The target is a bacterial DUF1330 domain-containing protein.

Target sequence: MTAYVIFIREKTNDPEELKLYSAKAPIGLEGHPVTPLAVYGVHEVIEGPEAEGAALLEFPSFEEAKAWYYSPAYQDAVQHRLKGGTYRGMIIEGIPKEEKGVFFE

Starting nanobody, numbered sequentially along the chain: EVQLVESGGGLVQPGGSLTLSCAASGSISRSINMAWYRQAPGKKRELVAGINPEGTAVYADSVKGRFTISRDNAKNSVYLQMNSLRAEDTAVYYCAVIELSKTIKFHWGQGTLVTVSS

Here is the predicted structure of the unmutated complex.
Amino acid sequence: MTAYVIFIREKTNDPEELKLYSAKAPIGLEGHPVTPLAVYGVHEVIEGPEAEGAALLEFPSFEEAKAWYYSPAYQDAVQHRLKGGTYRGMIIEGIPKEEKGVFFE
Amino acid sequence: EVQLVESGGGLVQPGGSLTLSCAASGSISRSINMAWYRQAPGKKRELVAGINPEGTAVYADSVKGRFTISRDNAKNSVYLQMNSLRAEDTAVYYCAVIELSKTIKFHWGQGTLVTVSS
Repeated sequence: MTAYVIFIREKTNDPEELKLYSAKAPIGLEGHPVTPLAVYGVHEVIEGPEAEGAALLEFPSFEEAKAWYYSPAYQDAVQHRLKGGTYRGMIIEGIPKEEKGVFFE
Repeated sequence: EVQLVESGGGLVQPGGSLTLSCAASGSISRSINMAWYRQAPGKKRELVAGINPEGTAVYADSVKGRFTISRDNAKNSVYLQMNSLRAEDTAVYYCAVIELSKTIKFHWGQGTLVTVSS
């Protein structure tokens, strides 16, 4: 089952820490089967609280998404992201590719 | 495709200095991260230093204060100034370019040998 990691940046607290994160985080991707689907591009909040942007990452499985997030390299980088901004983050299970016509629950 | 040309490796005495260079060419996004890795015999390849397009640098603890990474965006080149070299710095050093596009791509150089010995 494909898995997705969602990060929503609600607020920037320290832009310098986010710069350090941007320098470190790509290094932690080596060896992890990630496909970035969206990375803080143009966005519009259509309901709920304001947000500065969002990222969406695809992994082949929930376990592979967790392996990346909890990897030593990413955990070193993520400290800068969490100091630099207030986020909501989650990993969600996708649907099988053959069943991607089911969009609403 | 991305092509990486490395230079600057060699034999050096402990306490000495070397500068490694790597030029990246081909179809590259201007928003790429560049890095130096190293691999000693029998060990895993490890990050030495990384630098983002804005020039923000990060270092492995073992090289902080001795090594400096820099980049020239006009030339798509990355440099590693290695000072106060030690025997444990002996390794093959690899240039890497991390392309953050539709897929995450790591491009690797051929490696350049740095030997630190008396």

None of these binders was made or tested, so every structure and every effect on binding is a prediction.

The first step changed I to Y at position 98, in the binder's CDR3, and predicted affinity decreased. I98 had rested against P26 and I27, a nonpolar patch on a target helix. The tyrosine variant could not be placed reliably on the target, so it is only a guess that the ring was too bulky. The starting design remained the parent, the best design so far and the basis for the next step.

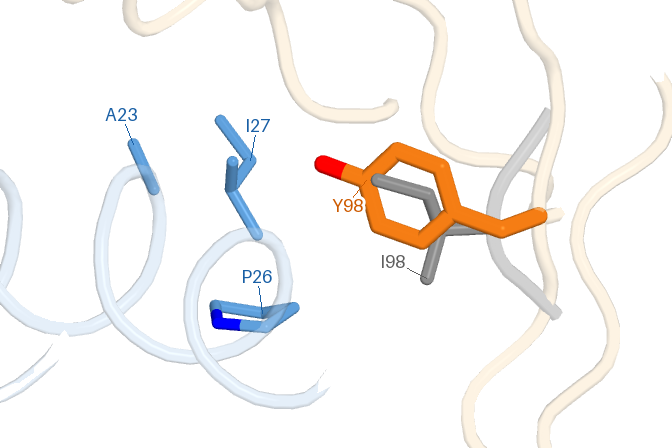
I to Y at binder position 98, with the old side chain in gray, the new one in orange and target residues A23, P26 and I27 in blue. Each close-up shows one of several predicted models, with close polar atoms joined by dashes; the description keeps to bonds found in a majority of the models.

Next came F to N at position 106, also in CDR3, which scored below the parent. The phenylalanine had lain against target L29 and E30. No dependable pose emerged with asparagine, but a small polar amide would plausibly cover that surface less well than a ring.

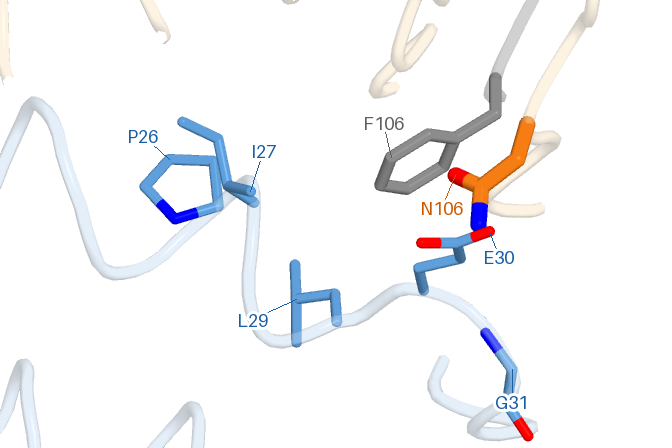
F to N at position 106, near target P26, I27, L29 and E30.

F to K at position 106 was inferior by the score as well. Lysine could in principle pair with target E30, but the binding geometry was too uncertain to show this. A flexible, charged chain was apparently no replacement for the ring's packing.

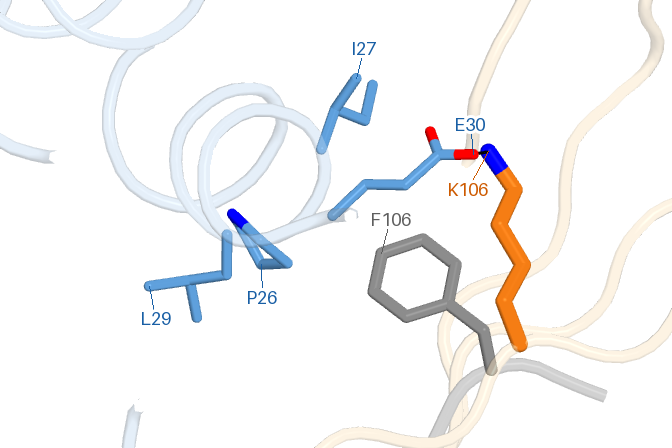
F to K at position 106, with target P26, I27, L29 and E30.

With N to M at position 33, in CDR1, predicted affinity increased greatly. Asparagine had touched only target P26, whereas methionine reached A23 and I27 too. All of these are nonpolar, so the likely benefit was covering them with a hydrophobic chain in place of an amide, which is costly to bury without hydrogen bonds. This variant became the parent.

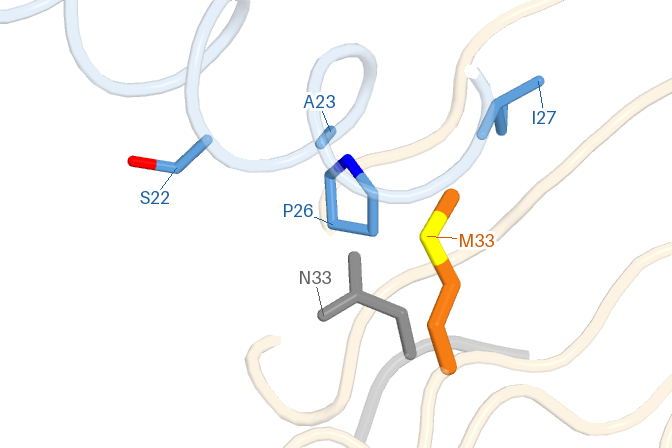
N to M at position 33, beside target S22, A23, P26 and I27.

Changing T to L at position 56, in CDR2, gave much lower predicted affinity. In this parent threonine contacted target A23, and leucine extended to K19 and L20. Elsewhere, binder I32 met target P26 and binder Y37 met target I27, while binder L100 left P26. The added contacts do not explain the drop, although the rearrangement suggests that the larger residue disturbed the fit.

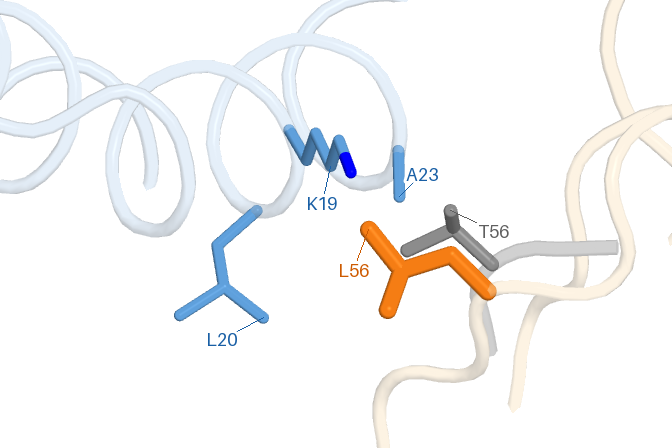
T to L at position 56, with target K19, L20 and A23.

T to K at position 56 also scored far below the parent. Threonine's contact with target A23 gave way to a complex too uncertain to interpret. Lysine's length, or its positive charge near target K19, may have been responsible.

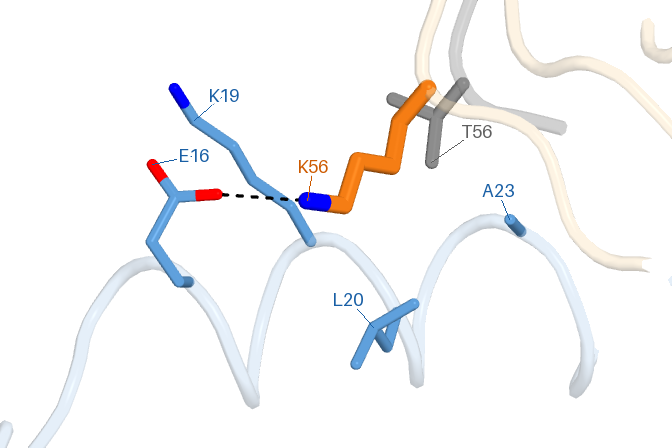
T to K at position 56, near target E16, K19, L20 and A23.

The next substitution, M to Y at position 33, lowered predicted affinity. Tyrosine kept methionine's contacts with target A23, P26 and I27 and added a hydrogen bond to the A23 backbone. That bond may not have repaid the cost of fitting a large, rigid ring against the helix, and M33 stayed.

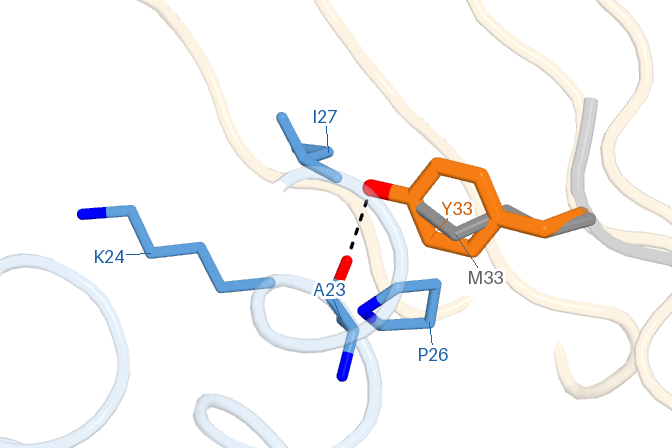
M to Y at position 33, alongside target A23, K24, P26 and I27.

K to Q at position 102, in CDR3, left predicted affinity about the same. Both side chains only grazed target T35 and P36, so the charge at this peripheral position probably mattered little. The parent was kept.

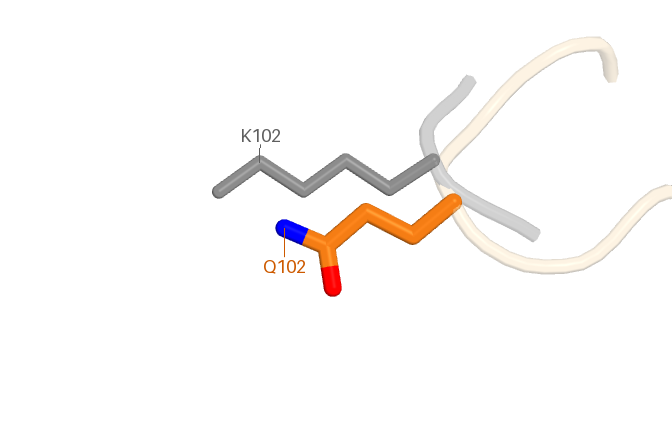
K to Q at position 102, with no target residue near enough to be drawn.

One step combined I to L at position 104 with F to L at position 106, and the result was far inferior by the score. L104 contacted target L29 and P36 as isoleucine had, but L106 lost L29 and kept only E30. Binder N52 and T56 also came away from target A23, and binder L100 from target P26. Loss of the ring is a plausible cause, though this step did not separate the two substitutions.

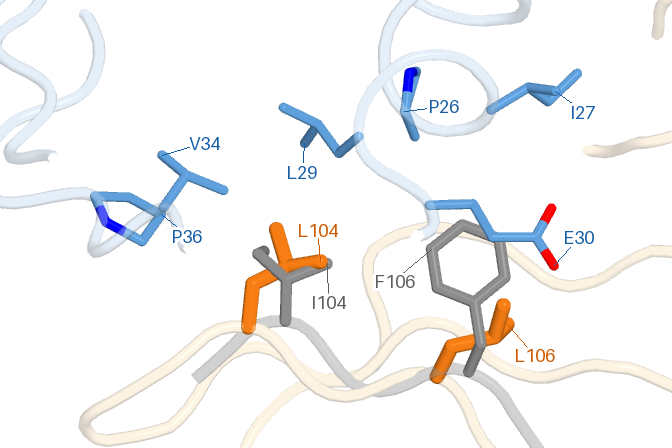
I to L at position 104 and F to L at position 106, near target L29, E30, V34 and P36.

Predicted affinity decreased with N to L at position 52, in CDR2. Leucine kept asparagine's contact with target A23 and added S22, but binder T56 lost A23 and binder L100 lost target P26. Its shape may have gained local contact at the expense of packing elsewhere.

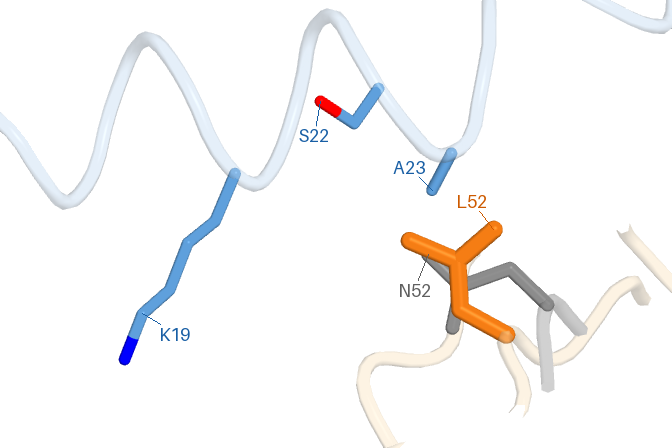
N to L at position 52, beside target K19, S22 and A23.

M to V at position 33, together with K to R at position 102, scored above the parent. Valine held target P26 and I27 but gave up A23, while arginine, like lysine, only brushed T35 and P36. Binder I32 gained target P26, and binder I98 and F106 gained target I27, whereas binder V58 lost A23 and binder L100 lost P26. The shorter valine may have let its neighbors settle against the helix, but neither substitution was tried alone. Both were carried forward.

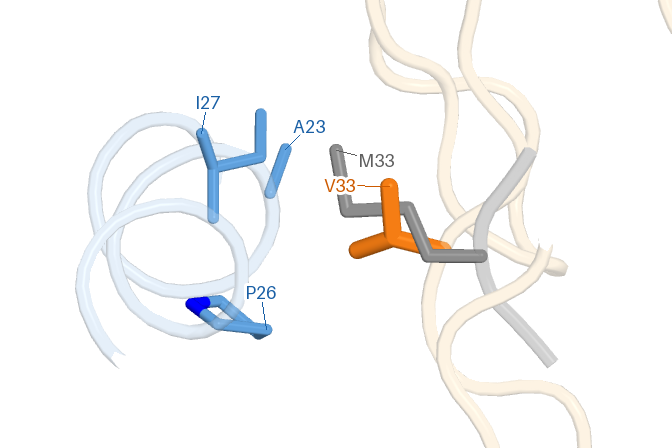
M to V at position 33, with target A23, P26 and I27.

On this new parent, F to L at position 106 sharply decreased predicted affinity. Phenylalanine had spanned target I27, L29 and E30, and the leucine variant had no trustworthy placement. Since this was the only substitution, hydrophobicity alone seemed insufficient here, and the ring's size or flat shape probably mattered.

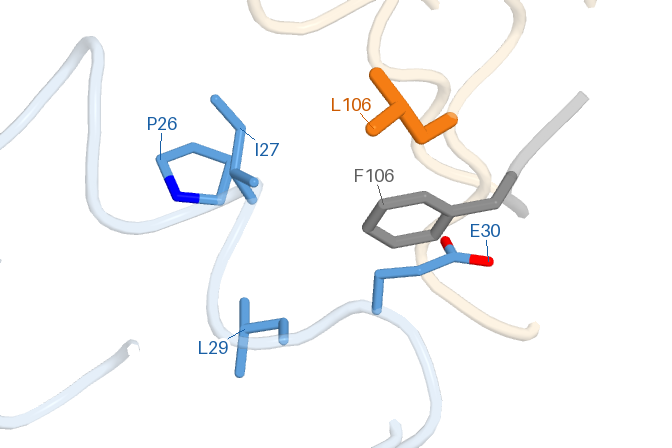
F to L at position 106, near target P26, I27, L29 and E30.

Pairing V to L at position 33 with I to V at position 98 made little difference to predicted affinity. L33 retained valine's contacts with target P26 and I27. I98 had shared that patch, but V98 only skimmed P26. Lengthening one side chain may have offset shortening the other, and neither substitution was kept.

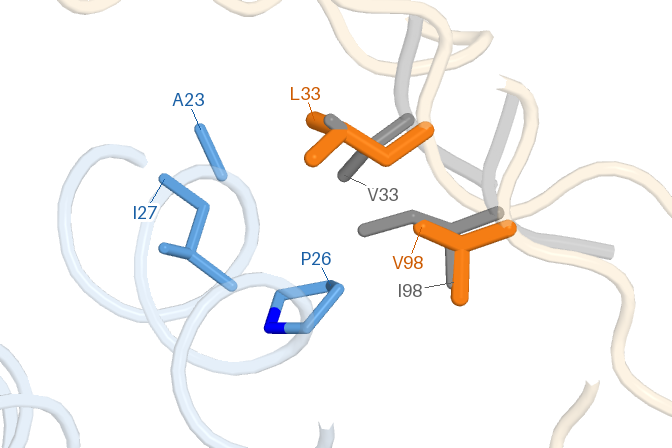
V to L at position 33 and I to V at position 98, with target A23, P26 and I27.

I to F at position 32, in CDR1, was inferior to the parent by the score. Isoleucine had leaned on target P26, but phenylalanine found no consistent contact. Binder L100 picked up P26, while binder V33 lost target I27 and binder I104 lost target V34. The ring presumably did not fit where isoleucine had sat.

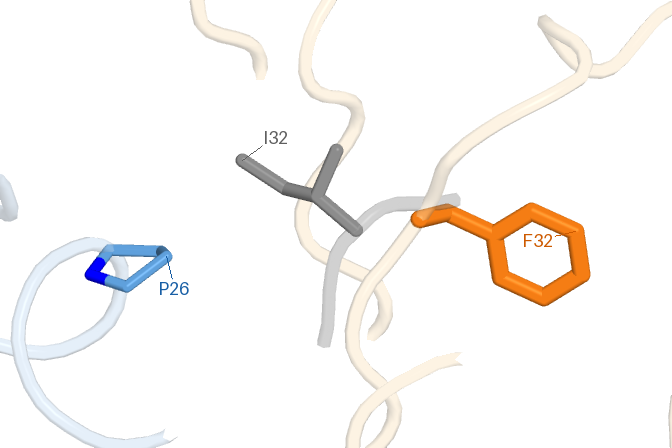
I to F at position 32, shown with target P26.

G to A at position 50, in CDR2, scored about level with the parent. Glycine had made no stable contact, and the added methyl reached target I27. Binder V33 meanwhile traded I27 for target A23, so packing seemed to be redistributed with no net gain. G50 was retained.

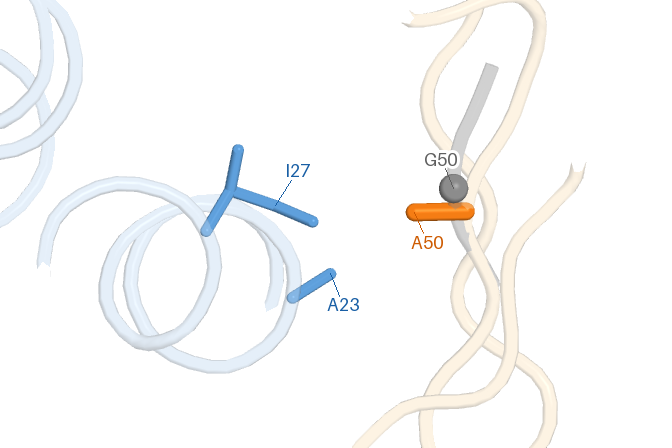
G to A at position 50, near target A23 and I27.

Predicted affinity was lower after I to V at position 98 plus I to F at position 104. Both positions kept their target partners, P26 and I27 for V98, and L29, V34 and P36 for F104. Binder W108 gained a hydrogen bond to target E30, and binder T56 lost target A23. These contacts neither clearly explain the decrease nor assign it to one substitution.

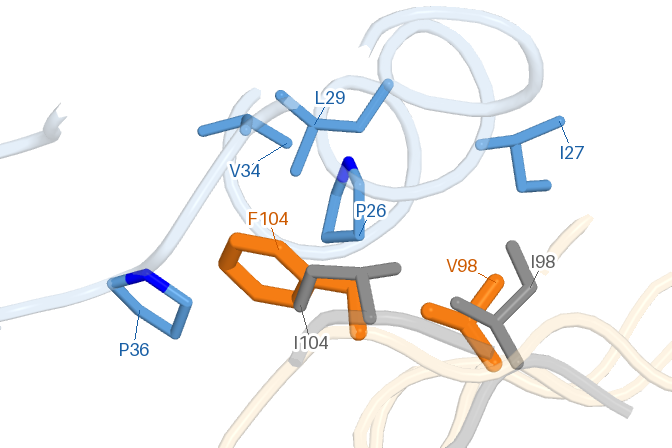
I to V at position 98 and I to F at position 104, with target P26, I27, L29, V34 and P36.

F to I at position 106 scored far below the parent. Isoleucine kept target E30 but lost the ring's contacts with I27 and L29. Binder I104 also lost target V34, while binder V33 gained target A23. As with leucine, a smaller aliphatic chain appeared unable to span this surface.

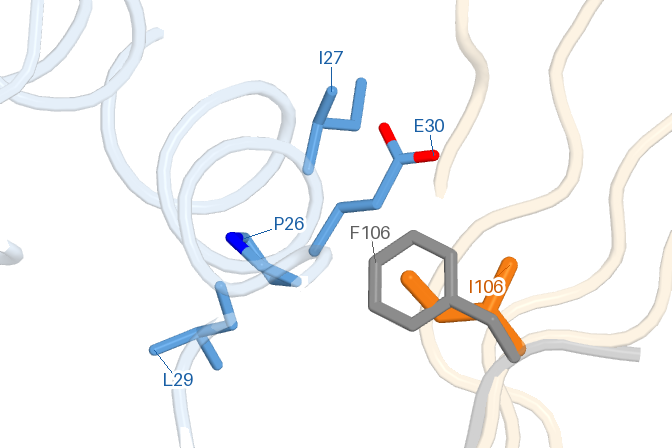
F to I at position 106, beside target P26, I27, L29 and E30.

T to M at position 56, combined with L to I at position 100, gave a large decrease in predicted affinity. In this parent threonine contacted target K19, L20 and A23. Methionine kept K19 and L20 but lost A23, which binder V33 picked up, and position 100 touched target P36 either way. The earlier results at position 56 cast suspicion on methionine, but a contribution from I100 could not be excluded.

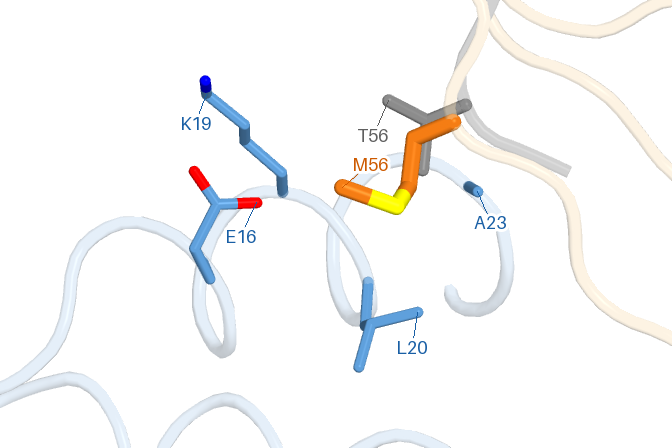
T to M at position 56, with target E16, K19, L20 and A23.

N to I at position 52 was superior by the score and was kept. Where asparagine had touched only target A23, isoleucine covered K19, S22 and A23. Binder V33 and V58 also gained A23, while binder T56 lost it. Leucine here had lowered predicted affinity, so isoleucine's branching near the backbone may have mattered more than hydrophobicity, although the two were tried on different parents.

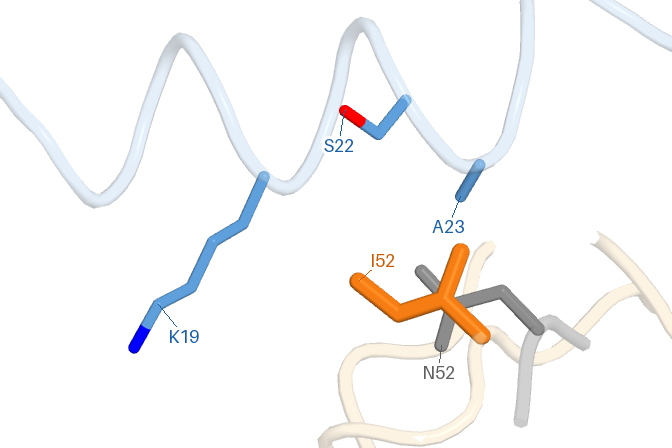
N to I at position 52, near target K19, S22 and A23.

That step produced the best design overall, which carried N to V at position 33, N to I at position 52 and K to R at position 102. Its predicted affinity was much higher than the starting nanobody's, and its interface was modelled with moderate confidence.

Final sequence: EVQLVESGGGLVQPGGSLTLSCAASGSISRSIVMAWYRQAPGKKRELVAGIIPEGTAVYADSVKGRFTISRDNAKNSVYLQMNSLRAEDTAVYYCAVIELSRTIKFHWGQGTLVTVSS

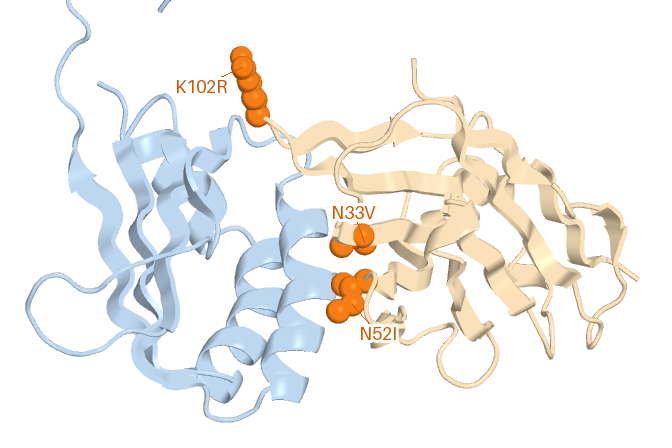
The whole final complex, with the target in pale blue, the binder in pale orange and the side chains that differ from the start as orange spheres.

Overall, the predictions favored closely fitting nonpolar side chains along the target's helical surface around A23, P26 and I27. On the binder, that meant an aliphatic residue such as valine or methionine at position 33 and isoleucine at 32, 52 and 98. Phenylalanine at 106, spanning target I27, L29 and E30, scored above every replacement tried, as did the small threonine at 56 beside target K19 and L20. Around this core, binder I104 covered target L29, V34 and P36, while in the framework L47 met target I27 and R45 formed a salt bridge with target E30. Position 102 appeared tolerant.

The predictions argued against aromatic rings at binder positions 32, 33 and 98, leucine at 52, longer chains at 56 and loss of the ring at 106. Extra contacts or a new hydrogen bond did not reliably raise predicted affinity, so each side chain was best judged together with its effect on its neighbors' packing.